Designing an antibody against a KTSC domain

A protein surface rich in amides is already well served by water. A binder must replace the hydrogen bonds it displaces while fitting closely against whatever nonpolar groups lie between them. That was the problem posed by a KTSC domain-containing protein from Flavobacteriaceae, where a largely helical site mixed glutamines and asparagines with tyrosines, isoleucines and a few charges.

Target sequence: MERYRNSSGNSPITHFHISDNSISVWFKDGKKNPYIYPVYEIGNYHFQQLIQRAISGKGLSSYINQNVRNDFIK

Starting antibody Fv: VH: QVQLQESGPGLVKPSETLSLTCTVSGGSISSGNPEWGWIRQPPGKGLEWIGSIADEENIYYNPSLKSRVTISVDTSKNQFSLKMNSMTAADTAVYYCARYGPAPRRRRRRRPQDDFAYWGQGTLVTVSS VL: QSALTQPPSVSGAPGQRVAISCTGSSANGGEFPLFHWYQQLPRTAPKLLIYGNSNRASGVPDRFSGSQSGTSASLVITGLQPEDEADYFCQSFDIKQLLQVFGTGTKVTVL

Structure prediction before any mutation:
Amino acid sequence: MERYRNSSGNSPITHFHISDNSISVWFKDGKKNPYIYPVYEIGNYHFQQLIQRAISGKGLSSYINQNVRNDFIK
Amino acid sequence: QVQLQESGPGLVKPSETLSLTCTVSGGSISSGNPEWGWIRQPPGKGLEWIGSIADEENIYYNPSLKSRVTISVDTSKNQFSLKMNSMTAADTAVYYCARYGPAPRRRRRRRPQDDFAYWGQGTLVTVSS
Amino acid sequence: QSALTQPPSVSGAPGQRVAISCTGSSANGGEFPLFHWYQQLPRTAPKLLIYGNSNRASGVPDRFSGSQSGTSASLVITGLQPEDEADYFCQSFDIKQLLQVFGTGTKVTVL
Repeated sequence: MERYRNSSGNSPITHFHISDNSISVWFKDGKKNPYIYPVYEIGNYHFQQLIQRAISGKGLSSYINQNVRNDFIK
Repeated sequence: QVQLQESGPGLVKPSETLSLTCTVSGGSISSGNPEWGWIRQPPGKGLEWIGSIADEENIYYNPSLKSRVTISVDTSKNQFSLKMNSMTAADTAVYYCARYGPAPRRRRRRRPQDDFAYWGQGTLVTVSS
Repeated sequence: QSALTQPPSVSGAPGQRVAISCTGSSANGGEFPLFHWYQQLPRTAPKLLIYGNSNRASGVPDRFSGSQSGTSASLVITGLQPEDEADYFCQSFDIKQLLQVFGTGTKVTVL
């Protein structure tokens, strides 16, 4: 579990974890933490984009909301 | 179908700045959340990623080139650009622009598309006095 | 520096099977979660063959397949045909360095 840098200071995301086939995201006040986004649900491109933004600390929450909003494991 | 075309000078003098533009057609550059990249290939050699832009907050550069490279987007012209300062003979290469985009979400259809990588045809840039 | 190492060349007769390895390494402990493969015919731009380790791009024959294990990936061509003679590049994203990395390239020769 890695700390999300939150470079803008405005993201609700606190932590993330990257595995071979999923990325897990923790939200401040999240009811279902962690929110697990599996590559089989979101696809290879979105998986790479989530990883890039998680590591960079920029734009992860907005990307999730625009592209994979409900694609976490329920 | 999205198509990409590089444009710019084929000859650049040592120490000068290379400026290349990629014109996107068959779709809007601002549509979706694709990544727009520049890749080069010295003659007879392998591919080297120069950098990519996904959005204004997510611009990525090859560390070996980062100090002299800038990638930008002009949405009004449907273009993205590469500037590379301080060119040397070692920078002689074919320069490609490319799009890395999402496979279409298959909500009502079975098969995803392979829109993940579209490439321009490439443009040779020679650095010579 | 992040690198994806491939054999410089492989060869096979028509109808045979060839395999191309792609091995990731990084001096800073880089990680490569997904691999893509490109075919480059002489004097042309690279063309996507395989994305996300094992998915064939549109129009790619099923004799091309990809797989991944750890920091390595493999492209397999079965039923080798003369038109498969080309350069093949793997590519991945180093998630720790935030780098796109292309493999060193493999020339496939059809005998």

All structures and binding effects described here came from computational prediction, and none from a laboratory test. Numbering runs sequentially along each chain and follows no antibody convention. Every mutation was in the antibody, whose residues are labelled heavy-chain or light-chain; other residues are the target's.

Step 1. Heavy-chain E35R + P102W changed two neighbours of target Y45. Heavy-chain E35 hydrogen-bonded to Y45 through its backbone and also to Q49 and Q52, while heavy-chain P102 rested against Y45. The model said the pair greatly weakened the interface, and it found no reliable pose. Both replacements were much larger, so crowding around the tyrosine was a plausible cause.

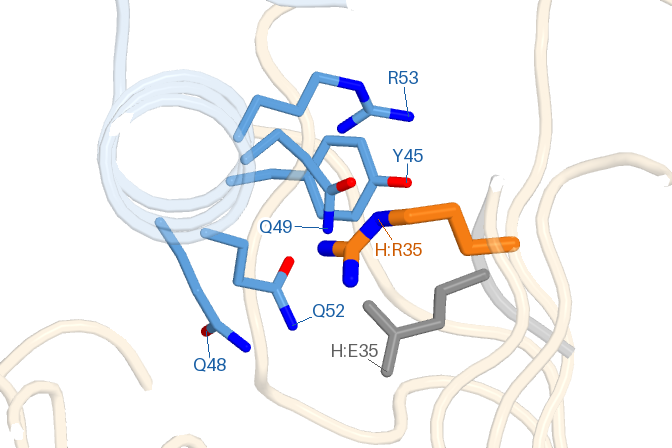
Heavy-chain E35R, laid onto the earlier pose near target Y45, Q49 and Q52, with the old side chain gray, the new one orange and target residues blue. Throughout, dashed lines are the polar contacts of just the one model drawn; the text goes by what most predictions agree on, which may be fewer bonds.

Step 2. Heavy-chain E35Q + N58Y neutralised the glutamate and replaced an asparagine that hydrogen-bonded to target S56 and the backbone of K58. Per the model, binding moved downward relative to the starting design, and the pose became uncertain. Glutamine nearly preserves the shape of glutamate, which made the bulky tyrosine the likelier suspect, although the pair could not settle this.

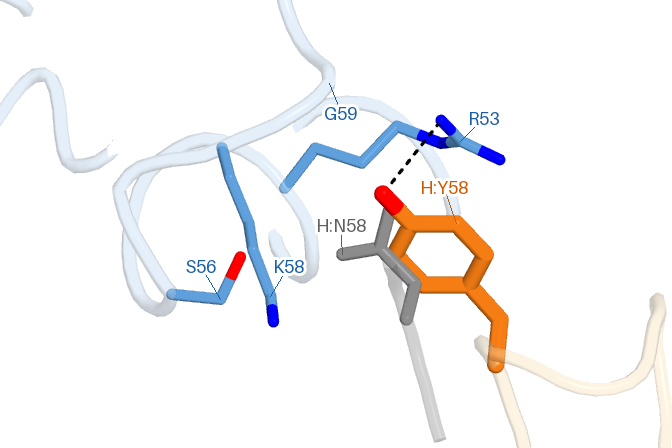
Heavy-chain N58Y beside target R53, S56 and K58.

Step 3. The next pair was heavy-chain N33L + light-chain L98N. The asparagine bonded to target N67, made a backbone hydrogen bond to Y45 and lay against Y63; the leucine covered I55 and S56. This variant might well bind far less tightly than the starting design, and it had no dependable pose. Each side chain kept roughly its size but reversed its polarity, probably leaving both poorly matched to their partners.

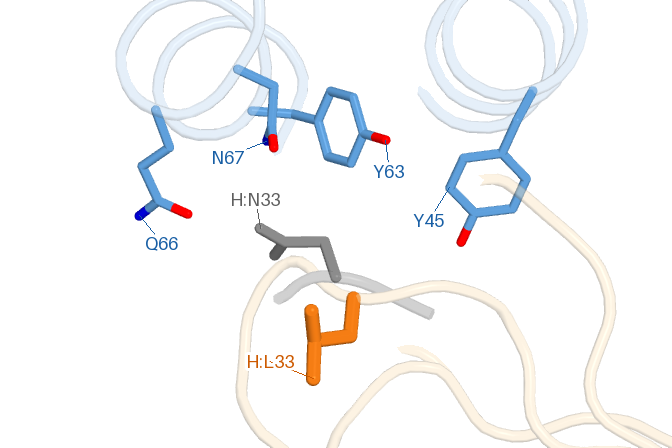
Heavy-chain N33L, superposed on the earlier pose, with target Y45, Y63 and N67.

Step 4. Heavy-chain Y60F + light-chain Q97L removed the hydroxyl from a ring lying against target Q52 and changed a glutamine with no lasting target contact. The model said the interface remained about as strong, so neither mutation was kept. The phenylalanine still met Q52, and the leucine found no steady partner. The pose shifted: heavy-chain Y100 gained packing against Y45 and a hydrogen bond to Q48, while heavy-chain N33 lost its bond to N67. The hydroxyl at heavy-chain position 60 appeared dispensable.

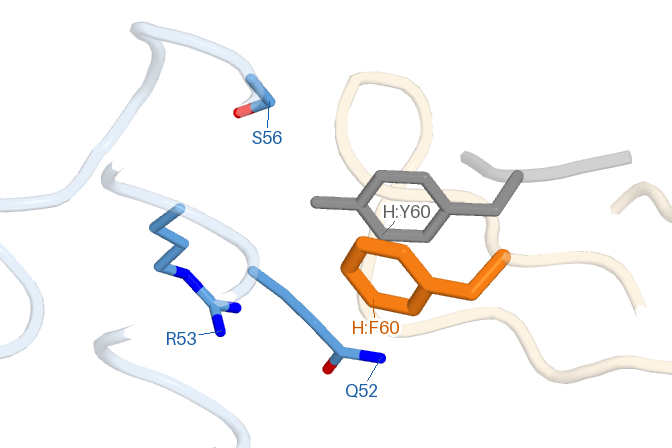
Heavy-chain Y60F next to target Q52, R53 and S56.

Step 5. Heavy-chain Y100F + light-chain G52Y altered a tyrosine whose backbone bonded to target Y45 and a glycine that only grazed N44. Predicted binding fell below that of the starting design, with no trustworthy pose. Phenylalanine retains the backbone groups, so the old bond did not explain the loss. A ring may simply not have fitted in the glycine's place.

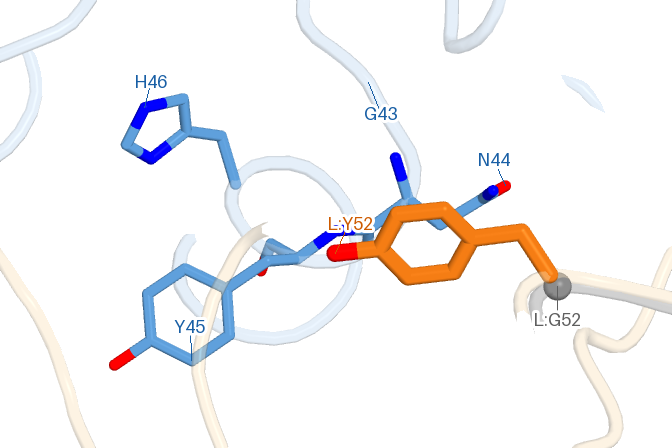
Light-chain G52Y, placed on the earlier pose, near target G43, N44 and Y45.

Step 6. In heavy-chain N58K + R105L, the asparagine had bonded to target S56 and the K58 backbone, and the arginine had formed a salt bridge with D71 and a hydrogen bond to the N67 backbone. The variant was expected to bind much less tightly than the starting design and could not be placed with confidence. Leucine cannot form a salt bridge, and the new lysine may have been repelled by target R53 and K58.

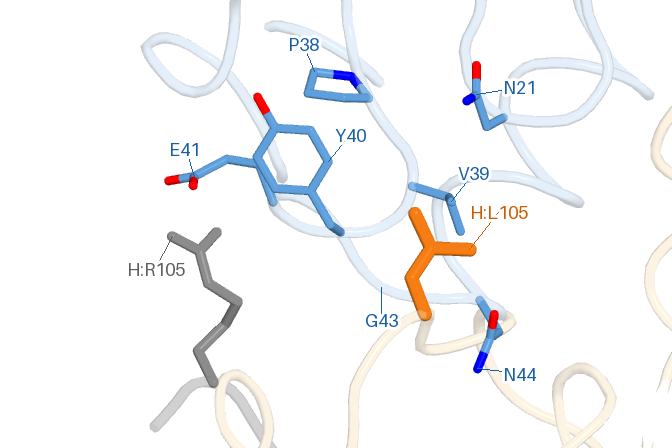
Heavy-chain R105L, overlaid on the earlier pose, with target V39, Y40 and E41.

Step 7. Heavy-chain A54F + light-chain Y51F involved two marginal contacts: the alanine brushed target Q49 and R53, and the framework tyrosine brushed N44. According to the model, the pair severely weakened the interface, leaving the pose unresolved. A residue with little target contact can still be tightly enclosed, and the alanine may have had no room to grow.

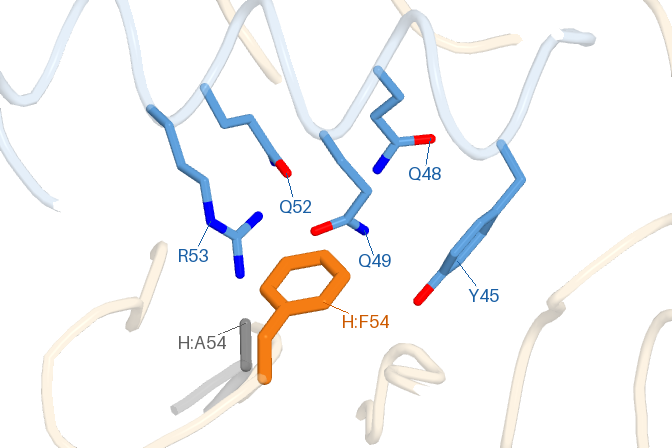
Heavy-chain A54F near target Q49, Q52 and R53.

Step 8. Heavy-chain Y100T + G101I changed adjacent residues in CDR-H3, the tyrosine with its backbone bond to target Y45 and a glycine at the edge of that same residue. Per the model, binding dropped steeply from the starting level, and no convincing pose emerged. Threonine and isoleucine both branch next to the backbone, so they may have distorted the loop, particularly where it had relied on glycine's freedom.

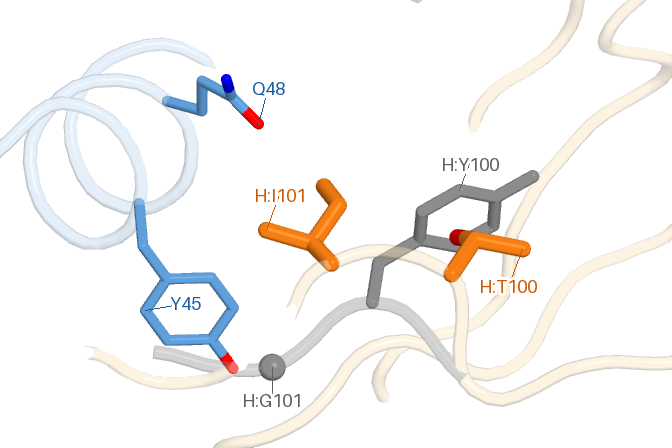
Heavy-chain Y100T + G101I beside target Y45 and Q48.

Step 9. Light-chain F93G + I95G removed a ring that lay against target Q48 and Q52 and a branched side chain that met I51. Taken alone, the variant might well bind far more weakly than the starting design. Its pose was undetermined. Two glycines probably stripped away nonpolar packing and loosened CDR-L3 as well.

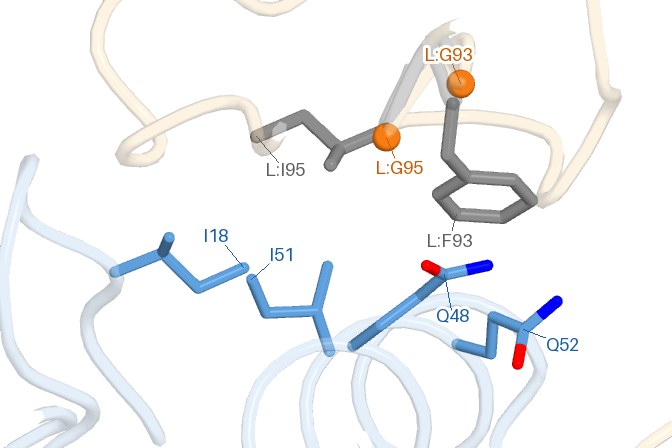
Light-chain F93G + I95G, laid onto the earlier pose, with target Q48, I51 and Q52.

Step 10. Light-chain F93L + Q100W changed the same phenylalanine together with a glutamine that only skimmed target Q48 and Q52. The model said this greatly strengthened the interface, and the variant became the best design so far, with both mutations carried forward. The leucine kept the contact with Q52, while the tryptophan took over Q48. Light-chain L34 also reached Q48, and light-chain L98 reached Q52. Glutamine offers methylene groups and a flat amide for packing, and the smaller leucine may have made room for a broad indole to cover them. Neither mutation was tested alone.

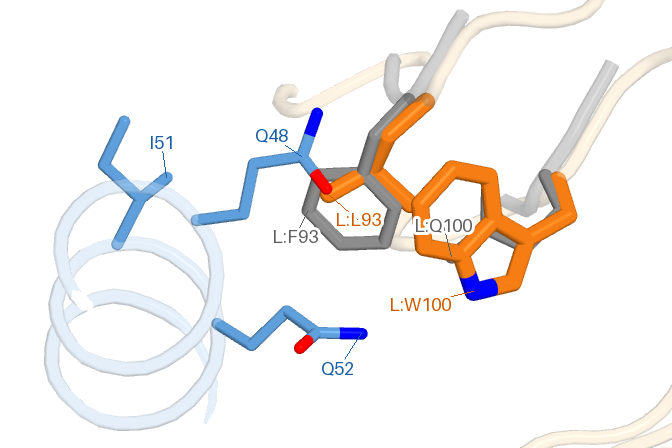
Light-chain F93L + Q100W against target Q48, I51 and Q52.

Step 11. Heavy-chain P34N + Y100W replaced two residues that, in the updated design, made only slight contact with target Y45. Computed binding moved sharply downward from the best design so far, and the pose was unreliable. Such faint contacts explained little, though losing the proline could have relaxed CDR-H1 between heavy-chain N33 and E35.

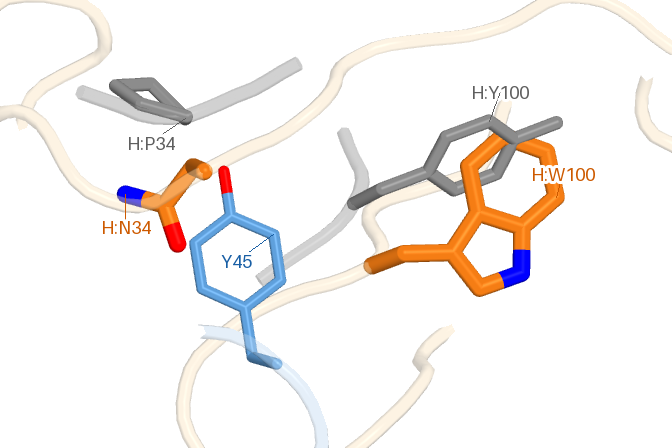
Heavy-chain P34N + Y100W around target Y45.

Step 12. Heavy-chain E35I + R105Y replaced the glutamate bonded to target Y45, Q49 and Q52, and the arginine, which now bonded to the E41 backbone and lay against I42. The variant might well bind much less tightly than the best design so far. In a shifted pose, the isoleucine packed against Y45 and Q49 without hydrogen bonds, and the tyrosine had no stable partner. Heavy-chain N33 gained a backbone bond to Q49 and light-chain I95 reached I18, but heavy-chain N58 lost its bond to K58 and heavy-chain F116 left Y45. The new packing apparently could not repay the lost polar contacts.

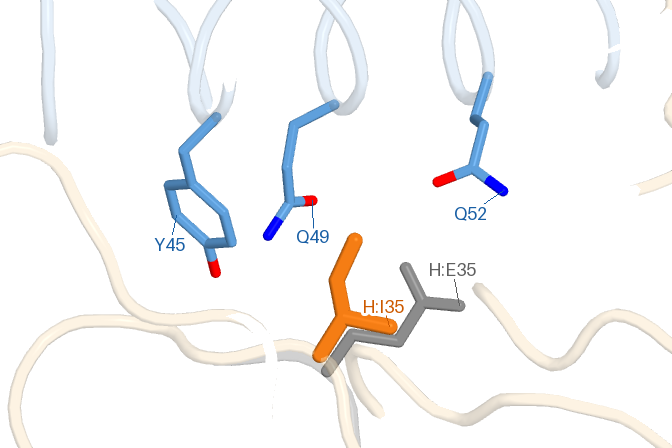
Heavy-chain E35I with target Y45, Q49 and Q52.

Step 13. Heavy-chain P34F + light-chain I95Y put aromatic rings in place of the proline bordering target Y45 and the isoleucine resting on I51. The model indicated a much weaker interface than in the best design so far and gave no firm pose. Either the proline's constraint mattered or the rings were too large, and possibly both.

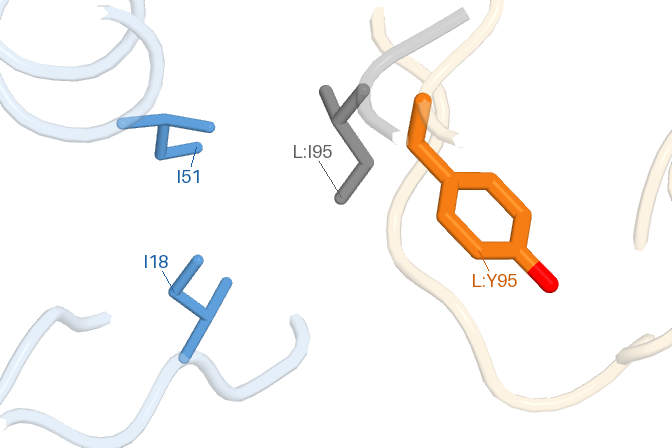
Light-chain I95Y, superposed on the earlier pose, near target I18 and I51.

Step 14. Heavy-chain P34Q + light-chain G52P exchanged the proline near target Y45 and the glycine near N44, both only in glancing contact. Per the model, binding fell far below the best design so far, without a credible pose. Removing one proline and introducing another may have disturbed two loops. Every replacement of heavy-chain P34 had now accompanied a large loss, though always alongside another mutation.

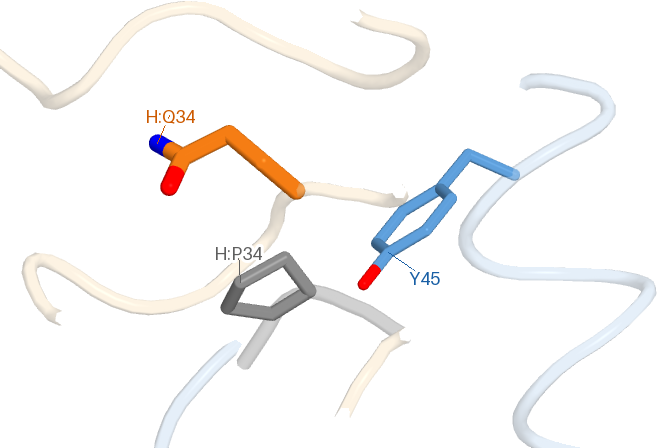
Heavy-chain P34Q beside target Y45.

Step 15. Heavy-chain N58S + light-chain N55L changed the asparagine bonded to target S56 and the K58 backbone, and another on the fringe of N44. This variant was predicted to bind far less tightly than the best design so far, and its placement was uncertain. Serine, like tyrosine and lysine before it, may have lacked the shape that fitted this spot, although the leucine could also have been responsible.

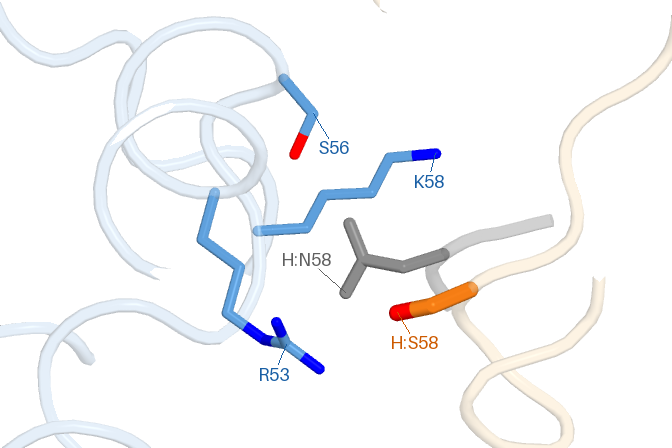
Heavy-chain N58S, overlaid on the earlier pose, with target R53, S56 and K58.

Step 16. Heavy-chain Y60I + G101E removed the ring against target Q52 and placed an acid at the glycine adjoining Y45. The model said the interface became much weaker than in the best design so far, and no pose was secure. Since phenylalanine had been tolerated at heavy-chain position 60, a flat ring may have been what counted there. Alternatively, heavy-chain position 101 may have had no space for a side chain, as step 8 also suggested.

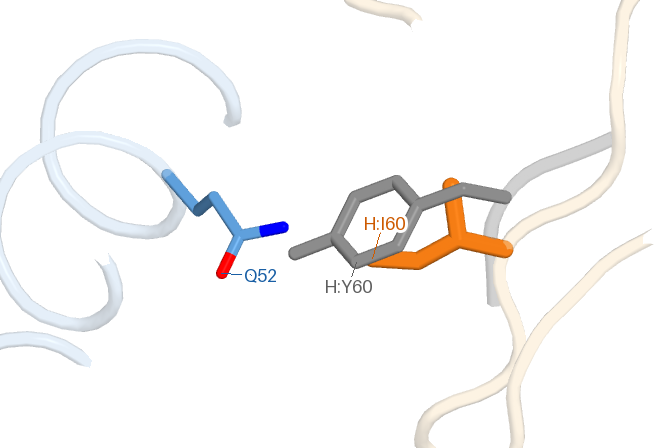
Heavy-chain Y60I next to target Q52.

Step 17. Heavy-chain P102N + light-chain L98T replaced the proline against target Y45 and the leucine spanning Q52, I55 and S56. Modelled binding declined steeply relative to the best design so far, and the pose was again in doubt. Both mutations put polar groups where hydrocarbon had met the target, which probably cost packing on both sides of the site.

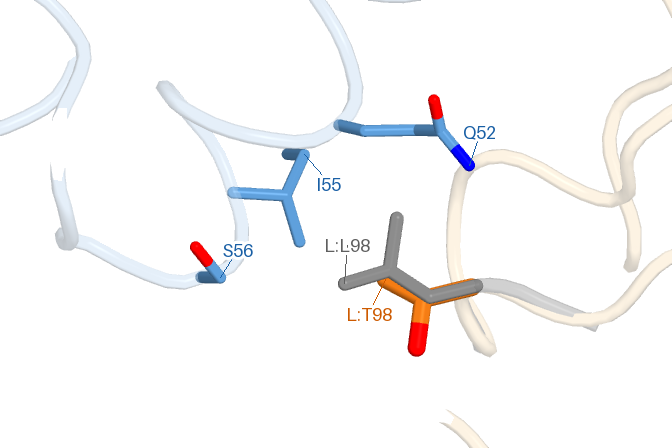
Light-chain L98T, placed on the earlier pose, with target Q52, I55 and S56.

Step 18. Heavy-chain E35Q + F116E changed the glutamate bonded to target Y45, Q49 and Q52 and a phenylalanine lying against Y45. The variant might well bind far more tightly than the best design so far, and both mutations were kept. The glutamine preserved those hydrogen bonds and added packing against Q49, while the new glutamate had no persistent target contact. Heavy-chain N58 gave up its bonds to S56 and K58 to lie against R53, heavy-chain E57 traded packing on K58 for a backbone bond to it, and heavy-chain P112 reached G43.

A neutral amide both donates and accepts hydrogen bonds and is cheaper to bury than a carboxylate, which may have suited the target's glutamines. However, E35Q had also been part of the predicted loss in step 2, with a different partner and background, so the gain could be credited only to the pair.

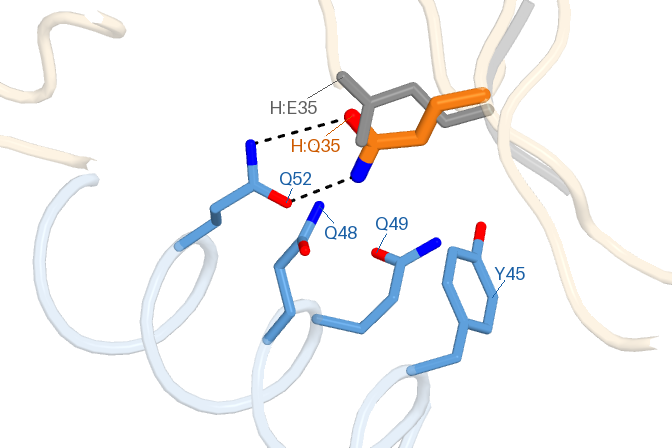
Heavy-chain E35Q among target Y45, Q48, Q49 and Q52.

The best design overall combined light-chain F93L + Q100W with heavy-chain E35Q + F116E. It had a confidently modelled interface and was predicted to bind far better than the starting antibody.

Final sequence: VH: QVQLQESGPGLVKPSETLSLTCTVSGGSISSGNPQWGWIRQPPGKGLEWIGSIADEENIYYNPSLKSRVTISVDTSKNQFSLKMNSMTAADTAVYYCARYGPAPRRRRRRRPQDDEAYWGQGTLVTVSS VL: QSALTQPPSVSGAPGQRVAISCTGSSANGGEFPLFHWYQQLPRTAPKLLIYGNSNRASGVPDRFSGSQSGTSASLVITGLQPEDEADYFCQSLDIKQLLWVFGTGTKVTVL

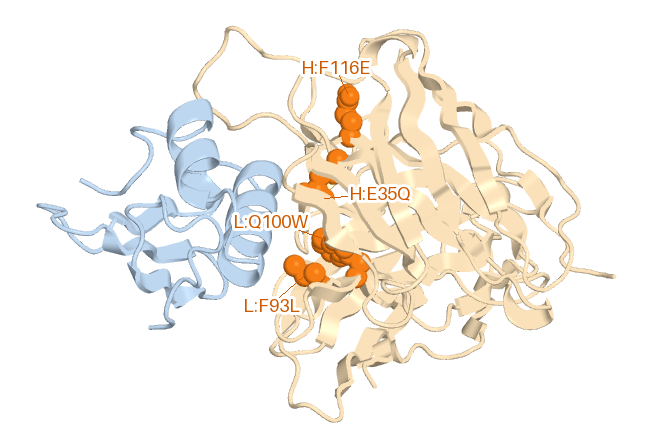
The whole final complex, with the target pale blue, the antibody pale orange and the side chains that differ from the start as orange spheres.

The predictions favored an interface centred on target Y45, Q48, Q49 and Q52. Around Y45, they favored packing from heavy-chain Y100 and P102, supported by hydrogen bonds from heavy-chain N33, Q35 and D115. Q49 and Q52 suited a hydrogen-bonding side chain of glutamine's size at heavy-chain position 35, with an aromatic ring at heavy-chain position 60 against Q52. Q48 suited cover from light-chain W100 and L34, with leucine at light-chain position 93 and a hydrogen bond from light-chain H36. At the margins, I55 was met by the aliphatic light-chain I95 and L98, and R53 by the acid of heavy-chain D55.

The predictions went against designs that replaced heavy-chain P34, N58, G101 or P102 or light-chain G52, enlarged heavy-chain A54, stripped CDR-L3 of its nonpolar side chains, or put arginine or isoleucine at heavy-chain position 35. Because all mutations came in pairs, these cautions apply most firmly to the combinations tried. Overall, the model favored nonpolar cover over the target's glutamines, provided their hydrogen-bonding partners stayed in place.